# Fitting a minibinder to a Bacillota AAA family ATPase

The target is an AAA family ATPase from Bacillota, possibly just one domain of it. The site is a largely hydrophobic surface formed by helices, strands and loops, with several charged residues alongside.

Target sequence: MKFNSVIIKNFRNFEDISIDLTNKNVFFGMNDVGKTNFLYALRFVFDKDIRKQNFSDTDYYKKKVDVPIEIVIAIDISDTENADSQKLRAKLKGAILSEQDIVYIKVKSDYDEKEMIGVPVLYWGGNLEDLEEMKVHGTFFEILKRKENRSAHDHHRISE

Starting binder, 64 residues: QVSAAFFQLLLTLYFLALLPDTFEEYRAAMEKAVEEEEGLSEEEVEEIMAFAERYGREYFRRNQ

A model of the two together, with the target as the first chain:
Amino acid sequence: MKFNSVIIKNFRNFEDISIDLTNKNVFFGMNDVGKTNFLYALRFVFDKDIRKQNFSDTDYYKKKVDVPIEIVIAIDISDTENADSQKLRAKLKGAILSEQDIVYIKVKSDYDEKEMIGVPVLYWGGNLEDLEEMKVHGTFFEILKRKENRSAHDHHRISE
Amino acid sequence: QVSAAFFQLLLTLYFLALLPDTFEEYRAAMEKAVEEEEGLSEEEVEEIMAFAERYGREYFRRNQ
Repeated sequence: MKFNSVIIKNFRNFEDISIDLTNKNVFFGMNDVGKTNFLYALRFVFDKDIRKQNFSDTDYYKKKVDVPIEIVIAIDISDTENADSQKLRAKLKGAILSEQDIVYIKVKSDYDEKEMIGVPVLYWGGNLEDLEEMKVHGTFFEILKRKENRSAHDHHRISE
Repeated sequence: QVSAAFFQLLLTLYFLALLPDTFEEYRAAMEKAVEEEEGLSEEEVEEIMAFAERYGREYFRRNQ
């Protein structure tokens, strides 16, 4: 699988950035602080232990806690020979024309002034304007981890 | 200055930790991903693999 873009809004030193990864010949200027914060943003998307820490007010750009943090990753699932792309394409609805080539993962956090934290909420889907919230462990990560056909042939599940 | 190829591998680094069952499988997948990505300097390869090693050891120690 390939990644198409990363968008980061209102997070640490990033007010609103968009990194387009679809052109191999493009170079990006980013100092050491920017690289550290960029890597930390990615961990909020992929690492549940980091998400459990929540955001503090200092994680919001210039402490603007009235604006949400948003971190969006666009993933290219168009490769029909890639197994993970195939799994994701099969689960996305609305594929009458089979035009679903991108899946989005999004972290959004509204600051709770009473609790003094921002709780990250995960979303995923094929339409950036209509993403589905990932409950507990999220459907996206579970689709990628499951081995095909195991549940179809063995209705006696691995012990719960 | 950071290339698009380098950012692609940083994302791949975190993403691939979600798929394998073991750190050894993770490391092998990252080595393959680095080899398949063209236009990286030897220093960029070393930096990516050092990140992958450090993150992967931590991730697989605390997760399944």

The binder's first helix lays F7, L11, Y14 and F15 against this surface. Its V2 and A4 make backbone hydrogen bonds with target F28 and V26, and its third helix reaches target D47 and D49. All structures and binding outcomes here are computed, not measured. Each step modifies the incumbent, the best design so far.

## Step 1: L to R at position 10, F to K at 15, N to L at 63

This variant shows a large loss of predicted affinity and cannot be placed reliably. Binder L10 had covered target L39, and binder F15 sat among target M1, F3, F46, F140 and L144; position 63 was peripheral. Burying two charges is the likely cost, though the swaps are not separated.

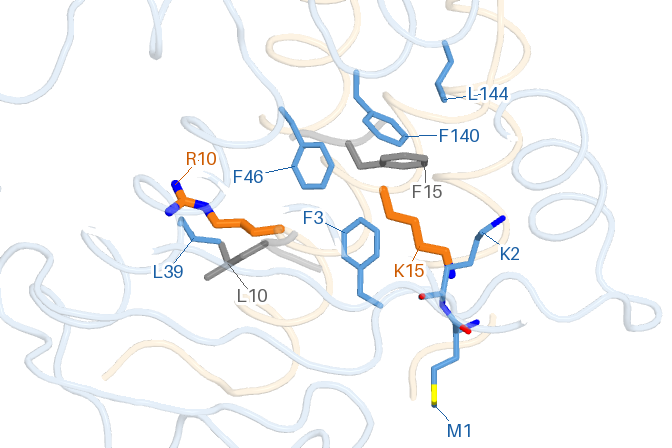
F to K at 15 and L to R at 10, with old side chains gray, new ones orange, and target residues including F3, L39 and F46 blue. These views use one predicted model apiece and draw its polar contacts as dashes; a bond that most other predictions lack is treated as absent in the text.

## Step 2: A to Y at position 4

Against this swap, the incumbent holds a large advantage in modelled binding. Tyrosine reaches target L21 and F27 but forfeits alanine's backbone hydrogen bond to target V26. The ring probably pushes the backbones apart.

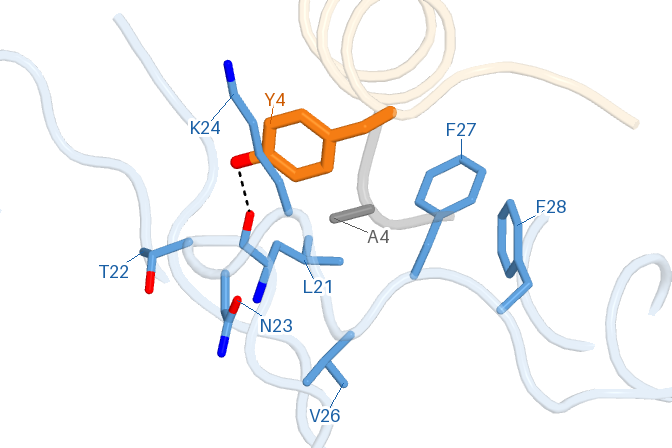
A to Y at 4, beside target L21, K24, V26 and F27.

## Step 3: Y to W at position 14

With this swap, binding is expected to suffer. Tryptophan keeps target L42, R43 and F46 but loses L39, and binder L11 leaves target I73. The larger ring may seat the helix differently.

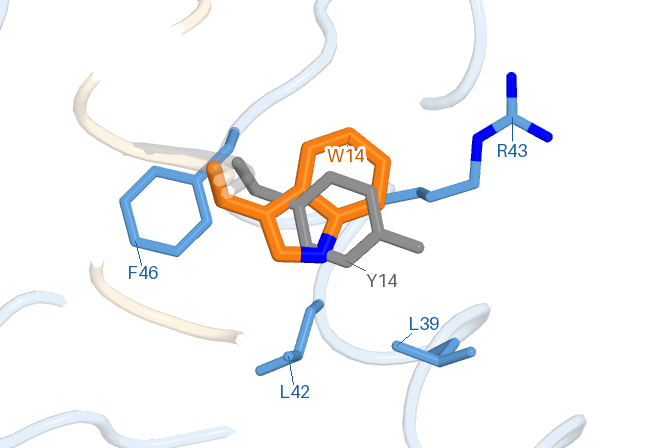
Y to W at 14, among target L39, L42, R43 and F46.

## Step 4: Q to W at position 8, F to T at 15, E to D at 37

Predicted affinity falls steeply, and no dependable pose emerges. Binder Q8 had hydrogen-bonded to the backbone of target F3, and binder E37 had paired with target K2. Threonine plausibly underfills the pocket around position 15, but any of the swaps could contribute.

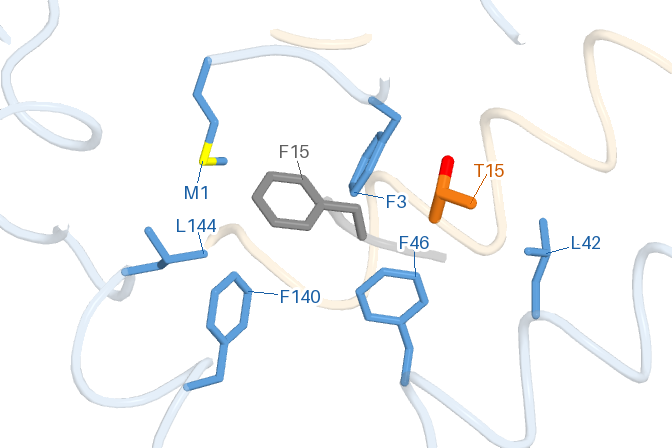
F to T at 15, near target M1, F3, F46 and L144.

## Step 5: E to Y at position 37

The variant gains predicted affinity and becomes the incumbent. This loop residue gives up its salt bridge to target K2 without finding a steady partner. Binder A4 picks up target L21, but other contacts disappear, so the contacts do not explain the gain.

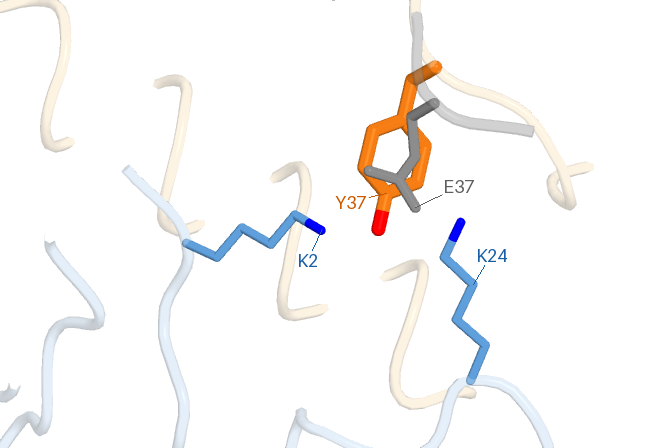
E to Y at 37, with target K2 and K24.

## Step 6: F to Y at position 15, L to A at 18, L to V at 19

Computed binding strongly favors the incumbent over this trio. Position 15 loses target F46 and F140, alanine loses leucine's contacts with target F46 and F141, and position 19 trades a hydrogen bond to target K145 for contact with L144. This end of the helix seems to lose its hydrophobic grip.

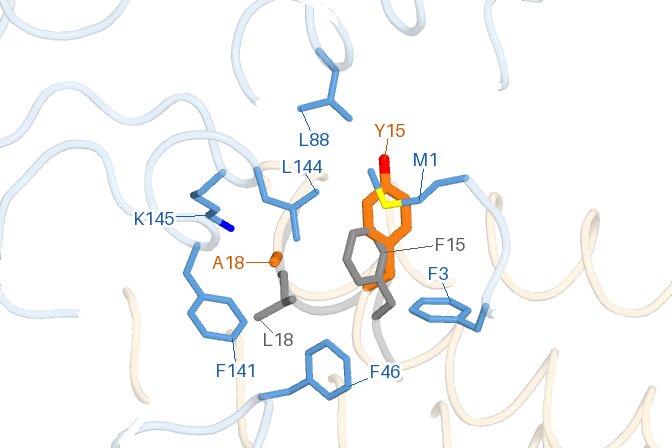
F to Y at 15 and L to A at 18, near target F3, F46, F141 and L144.

## Step 7: F to M at position 7, Q to G at 8, F to L at 15

These swaps are predicted to compromise binding severely, leaving the pose uncertain. Binder F7 had touched target I19, L21, F28, M30 and F38. Two rings go at once, and glycine may also loosen the helix.

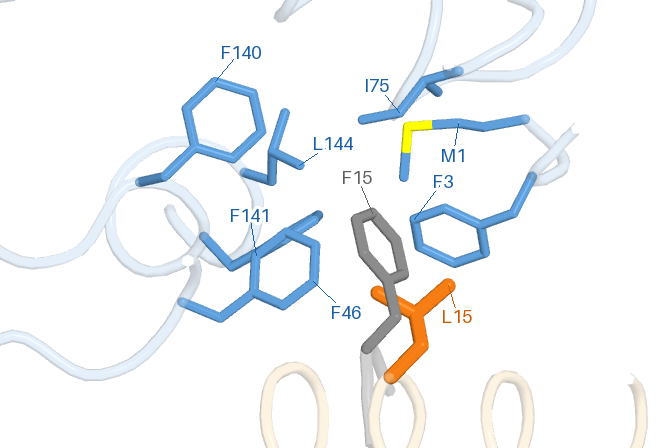
F to L at 15, among target F3, F46, F140 and L144.

## Step 8: Q to S at position 1, Q to N at 8, Y to M at 14

Modelled affinity decreases relative to the incumbent. Position 1 still touches target F27, but the shorter amide at 8 bonds to the backbone of target L21 instead of F3. Methionine exchanges target L39 for R43. This step alone cannot say which change matters.

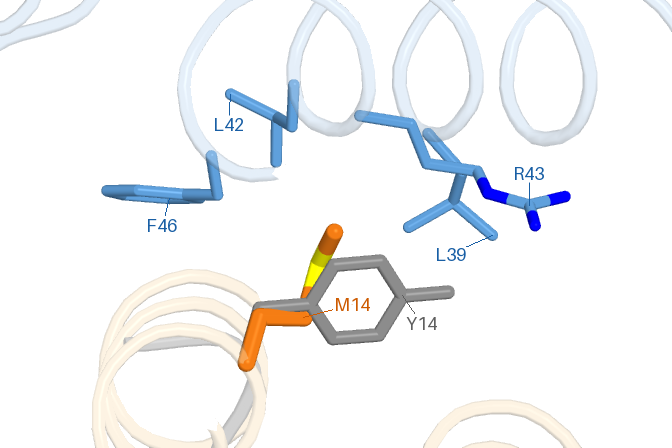
Y to M at 14, beside target L39, L42, R43 and F46.

## Step 9: V to L at position 2, A to I at 4, F to L at 15

The result is a large predicted loss of affinity. Position 2 keeps its backbone bond, but position 4 again loses its bond to target V26 on growing larger. The pose shifts, and binder L15 meets target I75 and L88 in place of F46, F140 and L144. Both ends of the helix appear disturbed.

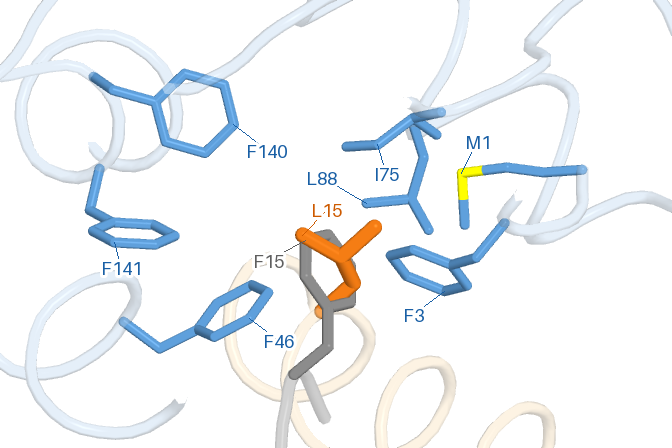
F to L at 15, with target F3, F46, I75 and L88.

## Step 10: Q to V at position 8

The incumbent wins the predicted binding comparison by a wide margin. Valine touches target L21 but loses both the packing and the hydrogen bond at target F3. Its short, branched side chain probably lacks the reach, and it also suits helices poorly.

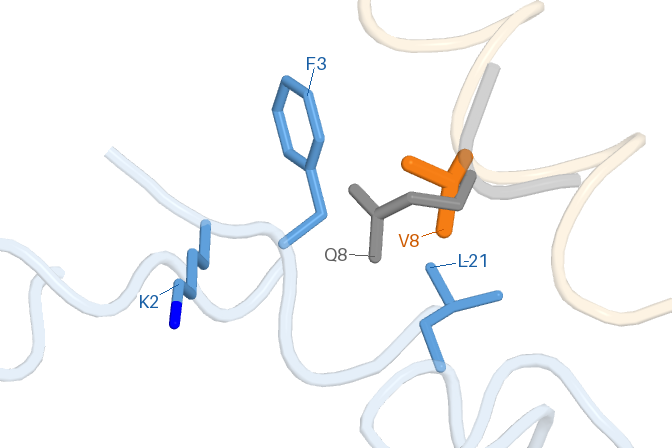
Q to V at 8, near target K2, F3 and L21.

## Step 11: Q to S at position 1, Y to E at 14, F to Y at 15

Were these swaps adopted, binding would be expected to weaken greatly. No reliable complex is found. A carboxylate where binder Y14 met target L39, L42 and F46, plus a hydroxyl at 15, plausibly makes this face too polar.

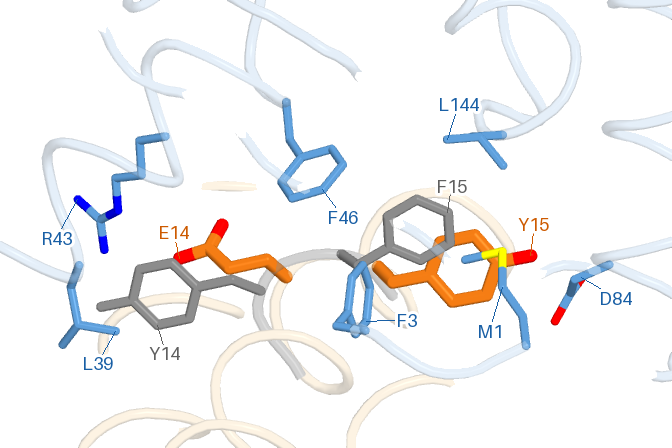
F to Y at 15 and Y to E at 14, near target F3, L39, R43 and F46.

## Step 12: T to I at position 12

Computed affinity drops after this swap. Isoleucine rests against target F3, which threonine only grazed, but binder L11, Y14 and F15 lose target V6, L39 and F140, respectively. The new contact seems to come at its neighbors' expense.

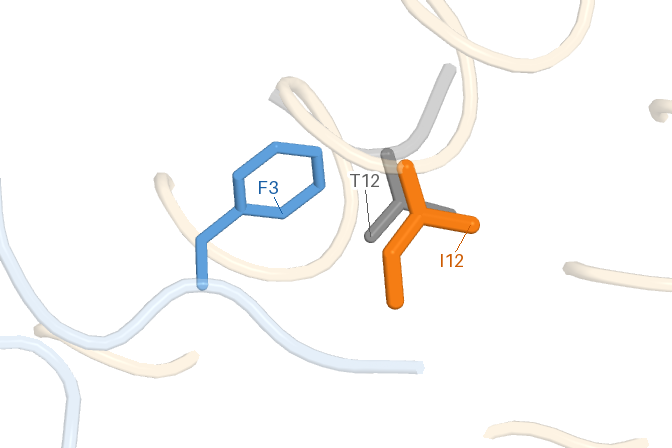
T to I at 12, beside target F3.

## Step 13: S to I at position 3, A to M at 4, F to I at 15

This variant loses heavily in predicted affinity and has no convincing pose. Binder S3 had rested on target F27. Bulk at 4 and a missing ring at 15 echo earlier losses, though neither is isolated here.

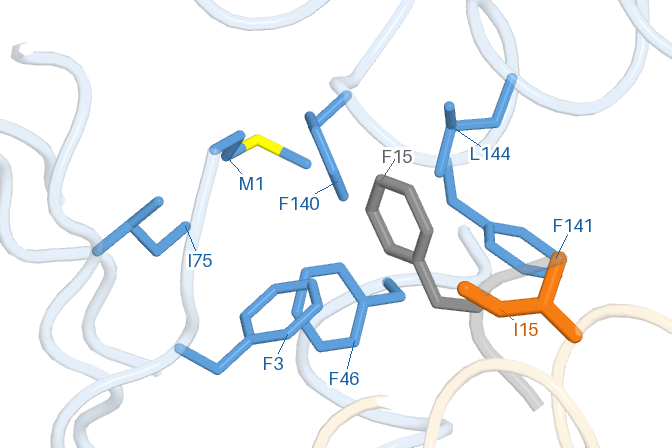
F to I at 15, among target F3, F46, F140 and L144.

## Step 14: Y to W at position 55

In modelled binding, the advantage goes to the incumbent. On the third helix, tryptophan keeps target R43 and adds a hydrogen bond to D47. However, binder L11, Y14 and L18 lose target V6, L39 and F46, respectively, which may outweigh that bond.

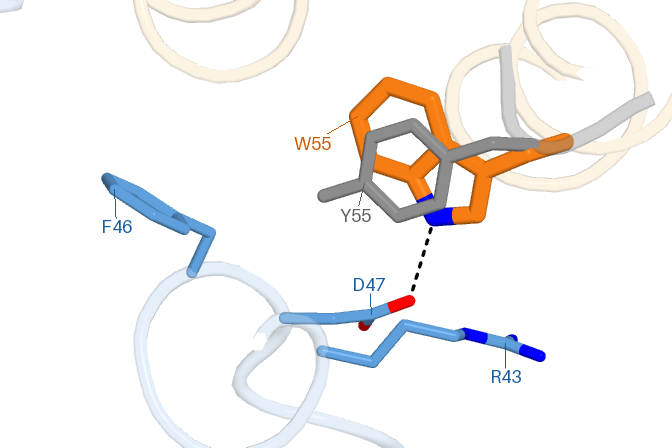
Y to W at 55, with target R43, F46 and D47.

## Step 15: R to K at position 62

This swap is predicted to leave binding essentially untouched, and the incumbent stays. Lysine remains against target D49 and near the like charge of R43, but loses the salt bridge to D47. That bridge apparently contributes little.

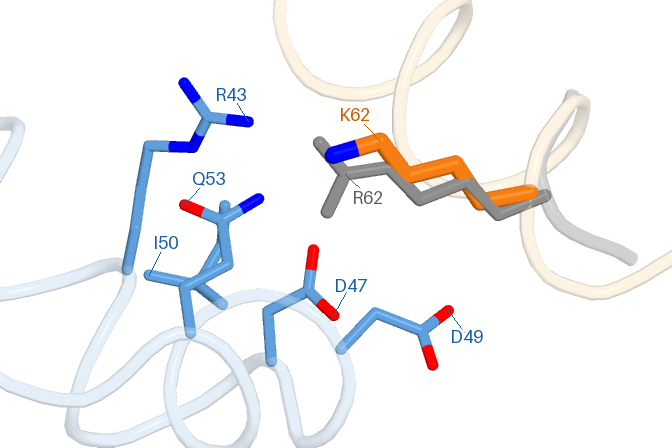
R to K at 62, near target R43, D47 and D49.

## Step 16: L to Y at position 11

Predicted affinity falls sharply, with no trustworthy pose. Leucine was nestled among target F3, V6, L42 and F46, a pocket probably too tight and nonpolar for a phenol ring.

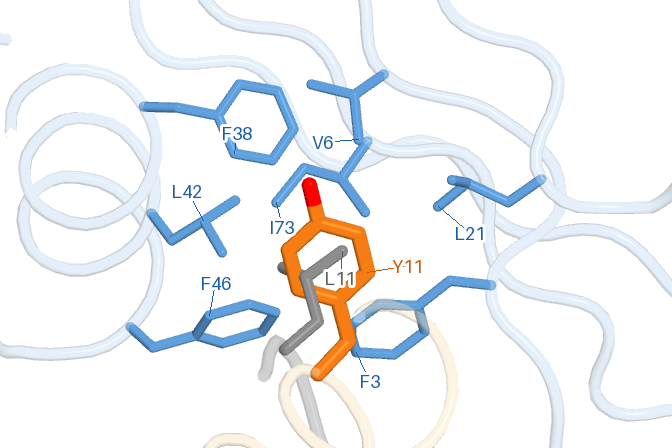
L to Y at 11, among target F3, V6, L42 and F46.

## Step 17: Q to Y at position 8, L to S at 10, F to Y at 51

The variant gains predicted affinity, and all three swaps carry forward. Binder Y8 keeps the packing and hydrogen bond at target F3 while adding L21. Serine touches target F38 where leucine touched L39, binder Y51 stays on target L39, and binder F6 now meets target K35 and L39. Broader packing may explain the gain, but the credit belongs to the set.

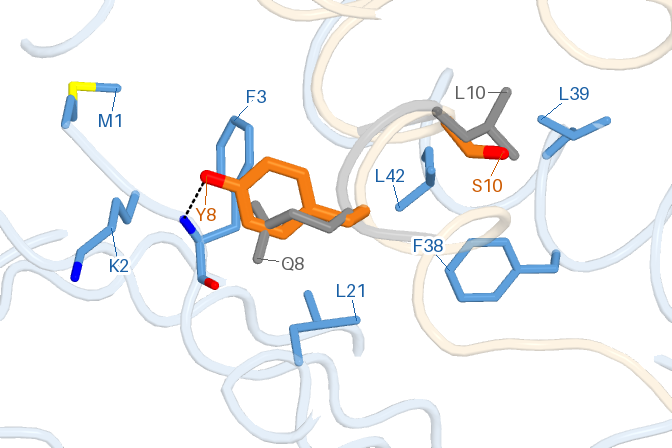
Q to Y at 8 and L to S at 10, with target F3, L21, F38 and L39.

## Step 18: Y to M at position 14

Against the new incumbent, predicted binding is roughly a tie, so tyrosine stays. Methionine loses a hydrogen bond to the backbone of target L39 but still covers target L39, L42, R43 and F46. Packing seems to matter more than the hydroxyl. Step 8's loss may therefore reflect its other swaps or its different background.

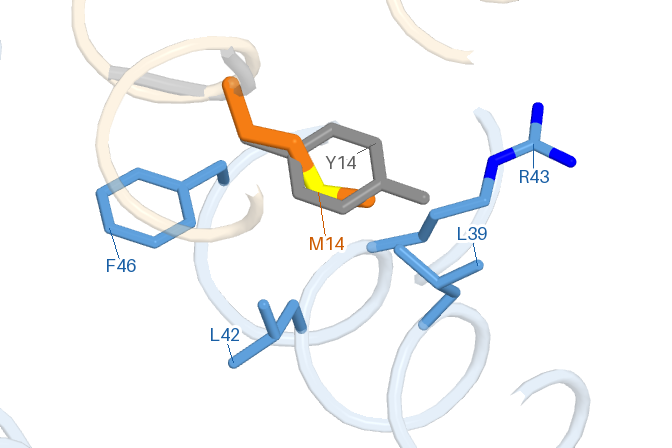
Y to M at 14, among target L39, L42, R43 and F46.

## The resulting design

The best design overall comes from step 17. It carries Q to Y at position 8, L to S at 10, E to Y at 37 and F to Y at 51, and is predicted to bind better than the start. Its interface is confidently modelled, with binder Y37 now against target K24.

Final sequence: QVSAAFFYLSLTLYFLALLPDTFEEYRAAMEKAVEEYEGLSEEEVEEIMAYAERYGREYFRRNQ

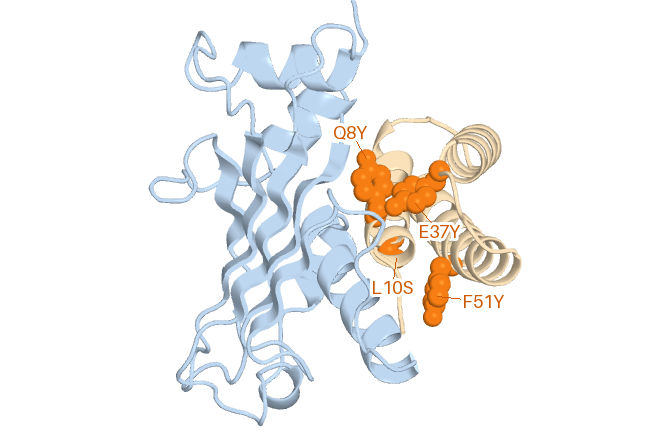
The final complex, with the target pale blue, the binder pale orange and side chains changed from the start as orange spheres.

## What this target wants

The predictions favor a binder whose first helix presents a closely fitted hydrophobic face: leucine at 11, phenylalanine at 15, and tyrosine or, in the final background, methionine at 14. Every variant replacing binder F15 fares far worse, though always with other swaps present. Binder F7 and L18 look worth keeping on thinner evidence of the same kind.

They also favor a small residue at 4, preserving the backbone bond to target V26, and a residue at 8 that both touches and hydrogen-bonds to target F3, as glutamine and tyrosine do. The salt bridges from binder positions 37 and 62 appear dispensable, and position 10 accepts serine in the final combination.

The changes to avoid are charge on the hydrophobic face and extra bulk at 4, 11, 12, 14 or 55, where a larger side chain tends to disturb contacts that already fit.